How does a protein grip a surface that is greasy and charged at once? On elongation factor 1-beta from TACK group archaea, one face of beta strands sets hydrophobic side chains among lysines and acids. A binder has to cover the former without cutting the latter off from water or a partner.

The target sequence: MAENALLIEIIPDDPDVNLDEILKKIQDTLPADVTLKDYKVEPFVFGLNKLKIMLIIPEKEGLTTEIEETINSIPGISAEILSITRL

The starting binder, a nanobody: QVQLVESGGGLVQAGGSLRLSCAASGSLSGISPMGWYRQAPGKERELVAAISIKGRSYYADSVKGRFTISRDNAKNTVYLQMNSLKPEDTAVYYCNFEVYDPDDFLKDPYHYWGKGTPVTVSS

The two are predicted to dock like this:
């Protein structure tokens, strides 16, 4: 089955947003056929940290949009897709 | 490789305005975010403003309300509109792009820097 690697960057609205809790919420809300492969929390700007995640997803019409909308529905953060790579 | 060319700097009186531009060329896949830094003589380089691919902007407290960052993704260009300039804004302004390795996102991003455009604000 064809799969894609989806690199997503998540930036909190302010420094008191707990990115570990955000990561857990993301894992709890993603569709069952989406796998969290890896993640990293790293410094960003102005006292913020950012969370990068790598998702392995099947090639499915609309799934990338659904994932982006699902993650962006979480209060206190903004998510952007940085890249999509076929595996 | 990515190449960055800044323009728009110069000499301006306090209270005046300047608009900086930074055009990027080359292999741009995976570039985010874009930002403007400045370095005054004898000081460390500091981040002034950053903007995401989707246009979300972030500012240093010292420039909020006076500076506006924007981008034109079709032209791969980032802008910094600087209004109500103060002598404290005098610095060389640099633009910056980050490029991530999609195969190993745990690696630190690659940073591309422009050569800088000097801005002098006279009192």
């Amino acid at each position: 089955m064809a799969e894609n690697a989806l690199l997503i960057e998540i930036i909190p609205d302010d420094p008191d947003v707990n990115l570990d809790e955000i990561l857990k919420k993301i894992q709890d809300t993603l569709p069952a056929d989406v796998t969290l492969k890896d993640y990293k929390v790293e410094p960003f700007v102005f006292g913020l940290n950012k969370l990068k995640i790598m998702l392995i997803i099947p090639e499915k019409e609309g799934l990338t949009t659904e994932i982006e909308e699902t993650i962006n529905s979480i209060p206190g953060i903004s998510a952007e897709i940085l890249s999509i790579t076929r595996l | 490789q990515v190449q960055l060319v800044e323009s728009g700097g110069g000499l301006v009186q306090a209270g005046g305005s300047l608009r900086l531009s930074c055009a990027a060329s080359g292999s741009l896949s995976g570039i985010s975010p874009m930002g403007w830094y400045r370095q005054a003589p004898g000081k460390e380089r500091e981040l002034v403003a950053a903007i995401s691919i989707k246009g979300r902007s972030y500012y240093a407290d010292s420039v909020k309300g006076r500076f506006t960052i924007s981008r034109d993704n079709a032209k791969n260009t980032v802008y910094l509109q600087m209004n109500s300039l103060k002598p404290e804004d005098t610095a060389v302004y640099y633009c910056n792009f980050e490029v991530y390795d999609p195969d190993d996102f745990l690696k630190d991003p690659y940073h591309y820097w422009g050569k800088g455009t000097p801005v002098t604000v006279s009192s």

All structures and binding outcomes here are computed predictions, not measurements. Numbering runs sequentially along each chain, not by an antibody scheme.

At the outset, the binder's CDR2 loop and nearby framework cover the target's Phe44, Val45 and Phe46, while CDR3 meets its Lys40, Lys50 and Lys52. Each variant makes substitutions in the current lead, the best binder so far.

Q: In CDR2, Arg56 forms a salt bridge with target Asp13 and a hydrogen bond with Ser78. What happens with leucine in place of Arg56?

A: The substitution is predicted to be neutral, and the lead stays. Leucine gives up both bonds and only grazes Ser78, suggesting that they contribute little net benefit.

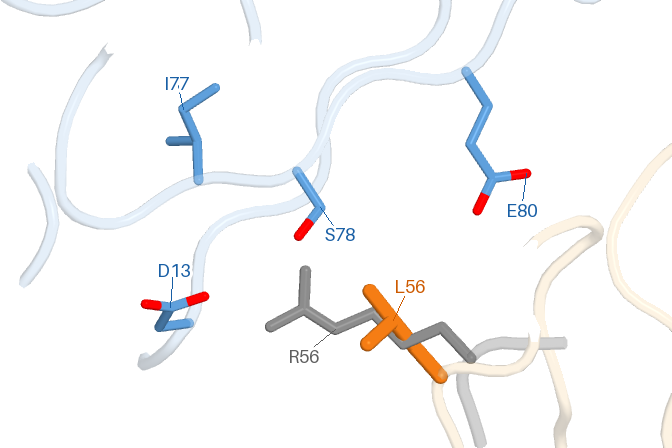
Leucine (orange) in place of binder Arg56 (gray), with target Asp13, Ser78 and Glu80 in blue. Here and below, any dashes link polar atoms that lie close in one sampled model; only those that persist from model to model count as bonds in the text.

Q: What about arginine in place of Lys54 with lysine in place of Arg56? The originals pair with target Glu68 and Asp13, respectively.

A: The modelled interaction is about as strong as before, so neither is kept. Both salt bridges survive, as one might expect when positive charges trade places.

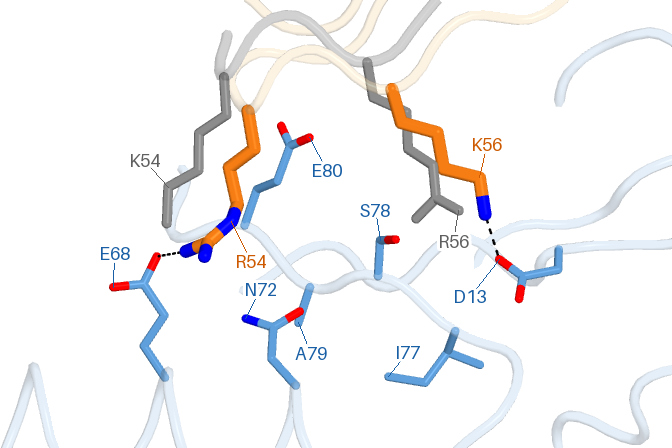
Arginine in place of Lys54 and lysine in place of Arg56, near target Asp13, Glu68 and Glu80.

Q: Ser32 in CDR1 brushes target Glu9 and Leu82, and Tyr59 in CDR2 skims target Phe46. How do asparagine in place of Ser32 and tryptophan in place of Tyr59 fare?

A: Together they are predicted to be harmless, leaving the lead unchanged. Asparagine finds no lasting partner, and tryptophan remains at the fringe of Phe46.

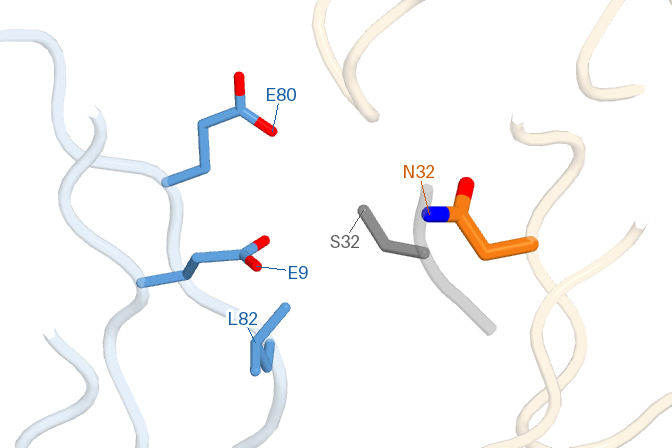
Asparagine in place of Ser32, with target Glu9, Glu80 and Leu82.

Q: Glu98 in CDR3 makes a salt bridge with target Lys50. What does tyrosine in place of Glu98 do?

A: It is predicted to impair binding and is dropped. Removing a countercharge for Lys50 is a plausible cause, but the binder's placement is too uncertain to reveal new contacts.

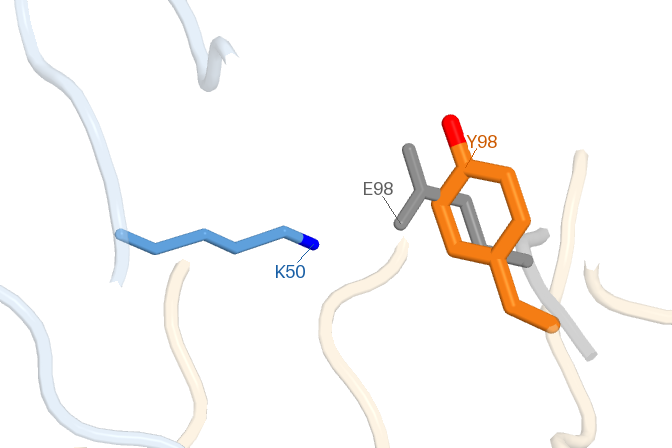
Tyrosine in place of Glu98, with target Lys50.

Q: What follows from valine in place of Tyr58 plus aspartate in place of Leu106? In CDR2, Tyr58 rests on target Ile11, Phe44, Val45, Phe46 and Leu48. In CDR3, Leu106 lies against target Asp38 and Lys40.

A: The modelled interaction gets weaker, with no reliable bound arrangement, and the pair is discarded. Valine may fit the hydrophobic patch poorly, or aspartate may repel Asp38, but the effects cannot be separated.

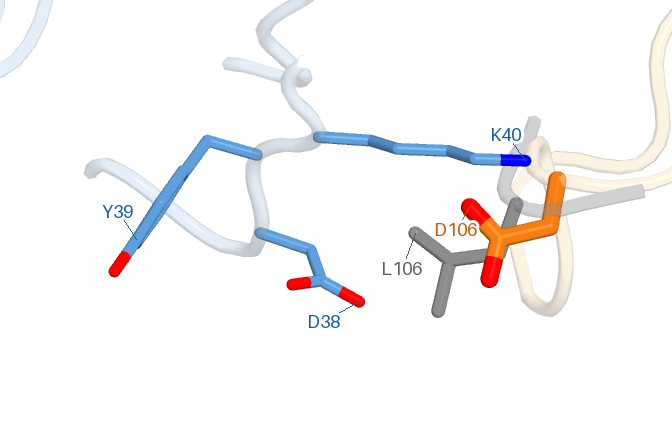
Aspartate in place of Leu106, with target Asp38, Tyr39 and Lys40.

Q: Phe105 in CDR3 leans on target Leu7, Lys52 and Met54, while Arg56 engages target Asp13 and Ser78. What comes of tyrosine in place of Phe105 with asparagine in place of Arg56?

A: Predicted binding hardly moves, and the lead stands. Tyrosine trades Lys52 for a hydrogen bond to target Thr85, while asparagine loses the salt bridge. These changes may be minor or may cancel.

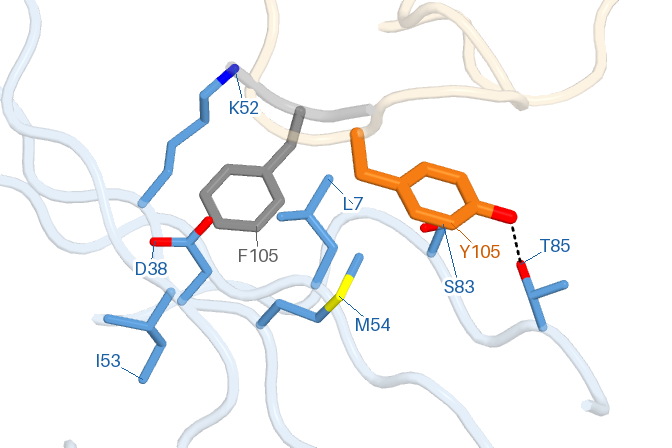
Tyrosine in place of Phe105, among target Leu7, Lys52, Met54 and Thr85.

Q: Tyr100 in CDR3 hydrogen-bonds to target Lys50 and touches Lys52. How does the binder respond to glycine in place of Tyr100?

A: This is predicted to be harmless, though it is not carried forward. Glycine makes no steady contact, and binder Phe105 loses its backbone hydrogen bond to Lys52, so the tyrosine ring appears dispensable in this lead.

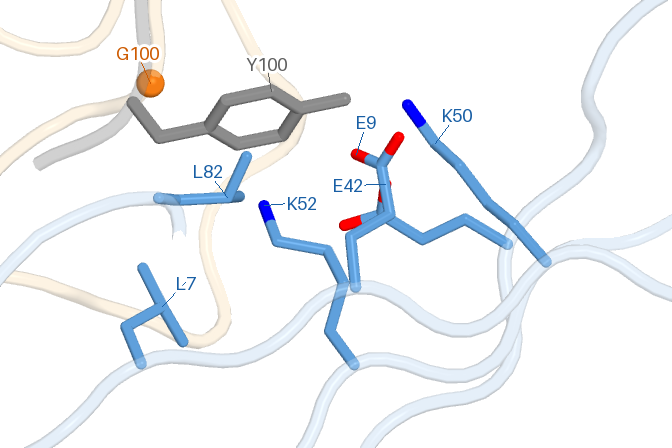
Glycine in place of Tyr100, with target Lys50, Lys52 and Leu82.

Q: And aspartate in place of Ser32, the serine that just reaches target Glu9 and Leu82?

A: It is predicted to boost binding greatly, and this variant becomes the current lead. Asp32 forms a salt bridge with target Lys50, apparently outweighing the like charge of nearby Glu9. Since the earlier variant with asparagine here brought no gain, charge is probably what counts.

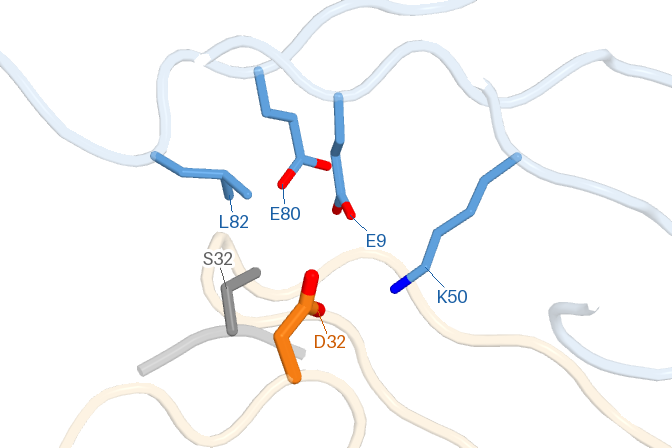
Aspartate in place of Ser32, with target Glu9, Lys50, Glu80 and Leu82.

Q: Tyr58 now covers target Phe44, Val45, Phe46 and Leu48, and Tyr100 sits on target Leu82. What about leucine in place of Tyr58 with tryptophan in place of Tyr100?

A: The combination is predicted to be strongly deleterious and is set aside. No trustworthy complex emerges, so contacts cannot explain the loss or assign it to either substitution.

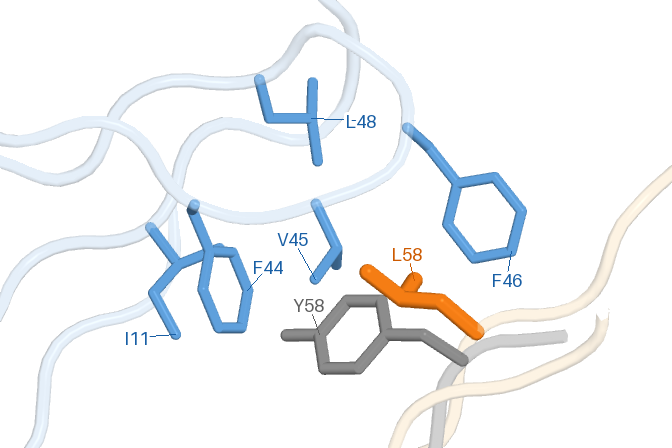
Leucine in place of Tyr58, with target Phe44, Val45, Phe46 and Leu48.

Q: Against that same hydrophobic patch, what is the effect of glutamate in place of Tyr58 alone?

A: It is predicted to be neutral, so tyrosine stays. Glutamate loses target Phe44 but still touches Val45, Phe46 and Leu48, perhaps through its methylene groups. Binder Arg56 also exchanges its salt bridge for hydrogen bonds to the backbone of target Ile11 and Pro12, which may compensate.

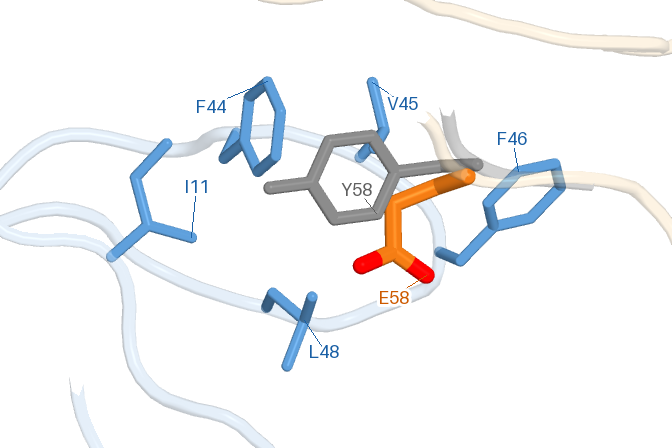
Glutamate in place of Tyr58, beside target Ile11, Phe44, Val45, Phe46 and Leu48.

Q: Ser52 in CDR2 hydrogen-bonds to target Glu80. What happens with arginine in place of Ser52?

A: The substitution is predicted to diminish binding and is not kept. Arginine gains a salt bridge with Glu80 and hydrogen bonds to target Ser78 and the Glu9 backbone, but binder Asp32 loses its bridge to target Lys50. That loss may outweigh the added contacts.

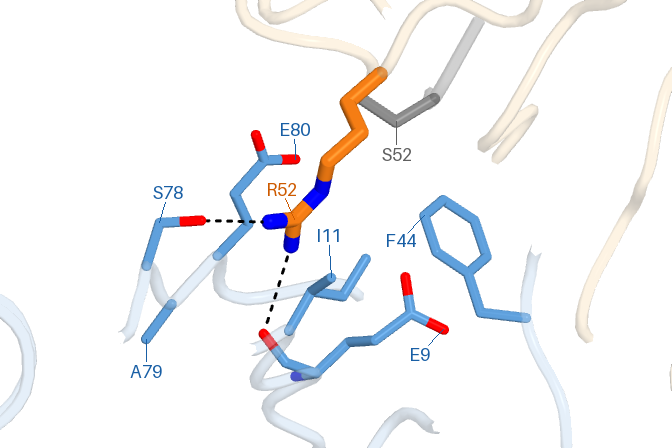
Arginine in place of Ser52, with target Glu9, Ile11, Ser78 and Glu80.

Q: In the current lead, Arg56 still bonds to target Asp13 and Ser78. How does lysine in place of Arg56 do by itself?

A: The modelled interaction holds steady, and arginine remains. Lysine keeps only a glancing contact with Ser78, another sign that this position's bonds matter little.

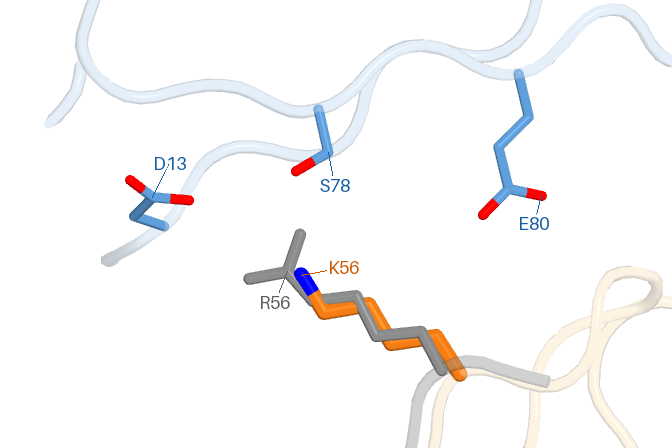
Lysine in place of Arg56, near target Asp13, Ser78 and Glu80.

Q: Phe105 now contacts target Leu7, Asp38, Tyr39, Lys40, Lys52 and Met54. What does valine in place of Phe105 bring?

A: Valine is predicted to improve binding and joins the current lead. It retains all those neighbours except Lys40. A compact, branched side chain may sit more comfortably against these strands, although the contacts alone do not explain the gain.

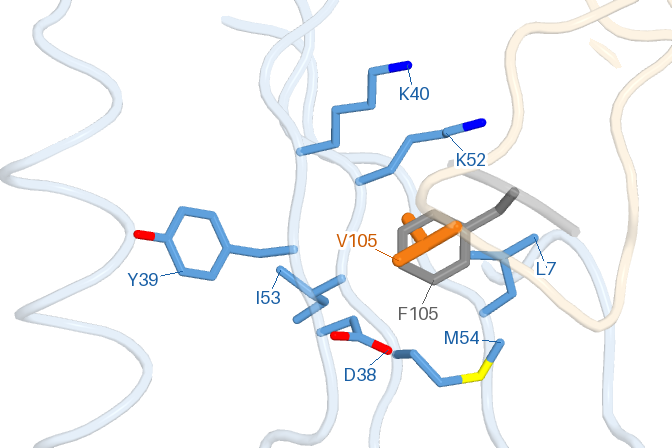
Valine in place of Phe105, among target Leu7, Asp38, Tyr39, Lys52 and Met54.

Q: What about threonine in place of Ser52 together with leucine in place of Ile53? The serine bonds to target Glu80, while the isoleucine scarcely reaches Glu80 and Leu82.

A: The modelled interaction gets stronger, and both enter the current lead. Thr52 keeps the hydrogen bond and adds contact with target Phe44, while Leu53 settles onto Leu82. Closer hydrophobic packing is the likely reason, though neither substitution can be credited alone.

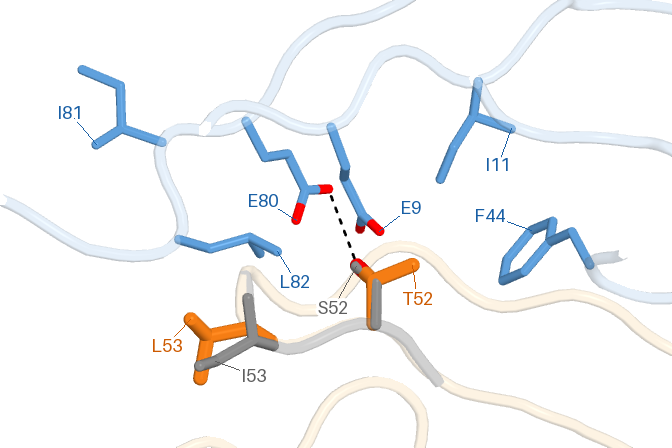
Threonine in place of Ser52 and leucine in place of Ile53, with target Phe44, Glu80 and Leu82.

Q: Asp103 in CDR3 lightly touches target Met54 and Thr85. What changes with glutamate in place of Asp103?

A: The effect is predicted to be neutral, and aspartate is retained. The longer side chain rests on Thr85, and the backbone of binder Pro102 gains a hydrogen bond to target Ser83, apparently for little net return.

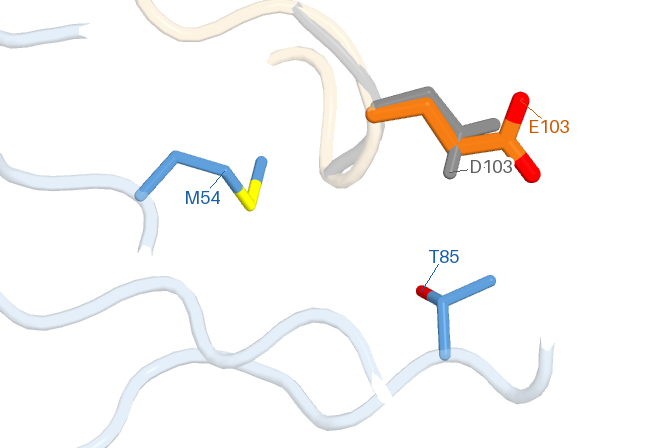
Glutamate in place of Asp103, near target Met54 and Thr85.

Q: Further along CDR3, Pro109 grazes target Glu42. How does glycine in place of Pro109 fare?

A: It is predicted to be harmless, with no change of lead. Glycine has no stable partner, binder Glu98 ends up near the like-charged Glu42, and binder Thr52 loses touch with target Phe44. Proline's rigidity seems unnecessary here.

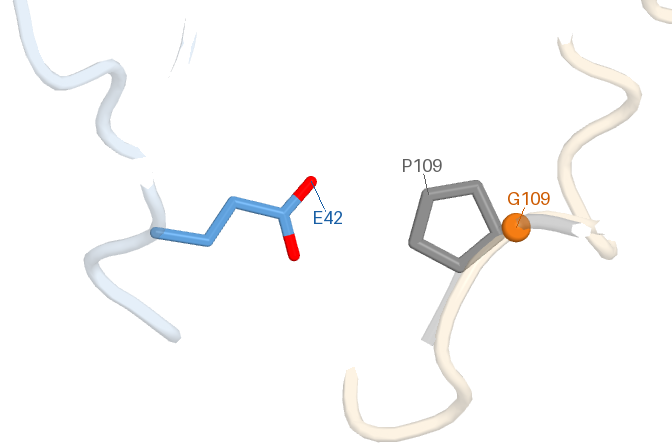
Glycine in place of Pro109, with target Glu42.

Q: What results from isoleucine in place of Tyr58 with alanine in place of Asp103? The tyrosine covers target Phe44, Val45, Phe46 and Leu48, and the aspartate skirts target Met54 and Thr85.

A: This pair is predicted to be harmful and is left behind. Isoleucine misses Leu48, and alanine only brushes Met54. A new salt bridge links binder Glu98 to target Lys50, but Glu98 also nears target Glu42. Losing Leu48, which the tolerated glutamate at position 58 still reached, may matter, though either substitution could be responsible.

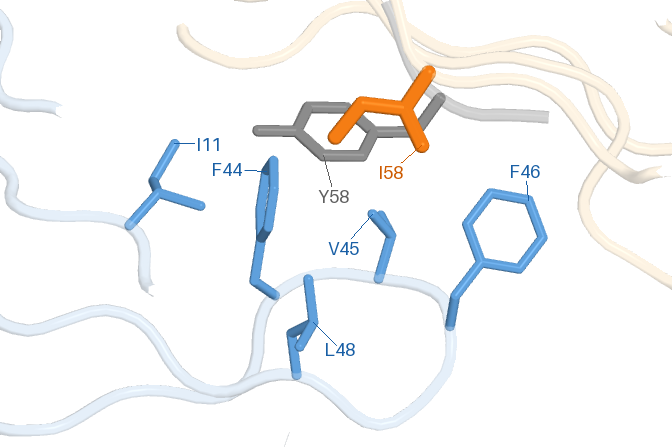
Isoleucine in place of Tyr58, with target Phe44, Val45, Phe46 and Leu48.

The best design overall carries aspartate in place of Ser32, threonine in place of Ser52, leucine in place of Ile53 and valine in place of Phe105. Its interface is modelled with confidence, and its predicted binding is far better than that of the starting nanobody.

Its sequence: QVQLVESGGGLVQAGGSLRLSCAASGSLSGIDPMGWYRQAPGKERELVAAITLKGRSYYADSVKGRFTISRDNAKNTVYLQMNSLKPEDTAVYYCNFEVYDPDDVLKDPYHYWGKGTPVTVSS

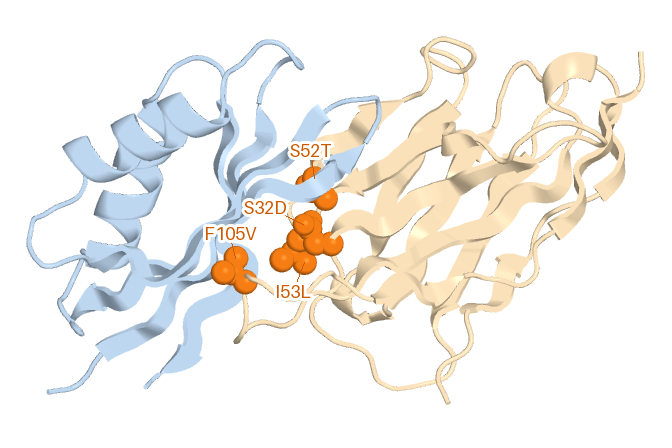
The whole final complex, with the target in pale blue, the binder in pale orange and side chains that differ from the start as orange spheres.

So what does this target want? The predictions most clearly favor an acid at binder position 32, facing target Lys50. They also favor a compact hydrophobic residue at 105, against target Leu7 and Met54. As a pair, they favor a small hydrogen-bond donor at 52 for target Glu80 and leucine at 53 for target Leu82.

Around these, binder Pro33, Leu47, Tyr58 and Ala60 cover the target's patch at Phe44 to Phe46, while binder Leu106 and Asp108 hold target Lys40. Tyrosine is the cautious choice at 58: glutamate is tolerated, but valine, leucine and isoleucine each appear in a variant with weaker predicted binding, always alongside a second substitution. Positions 56 and 109 look permissive.

The predictions argue against tyrosine in place of Glu98 and against a bulky positive residue at 52. Both remove a salt bridge to target Lys50 from the lead they modify, which suggests keeping that lysine paired with an acid before seeking extra contacts elsewhere.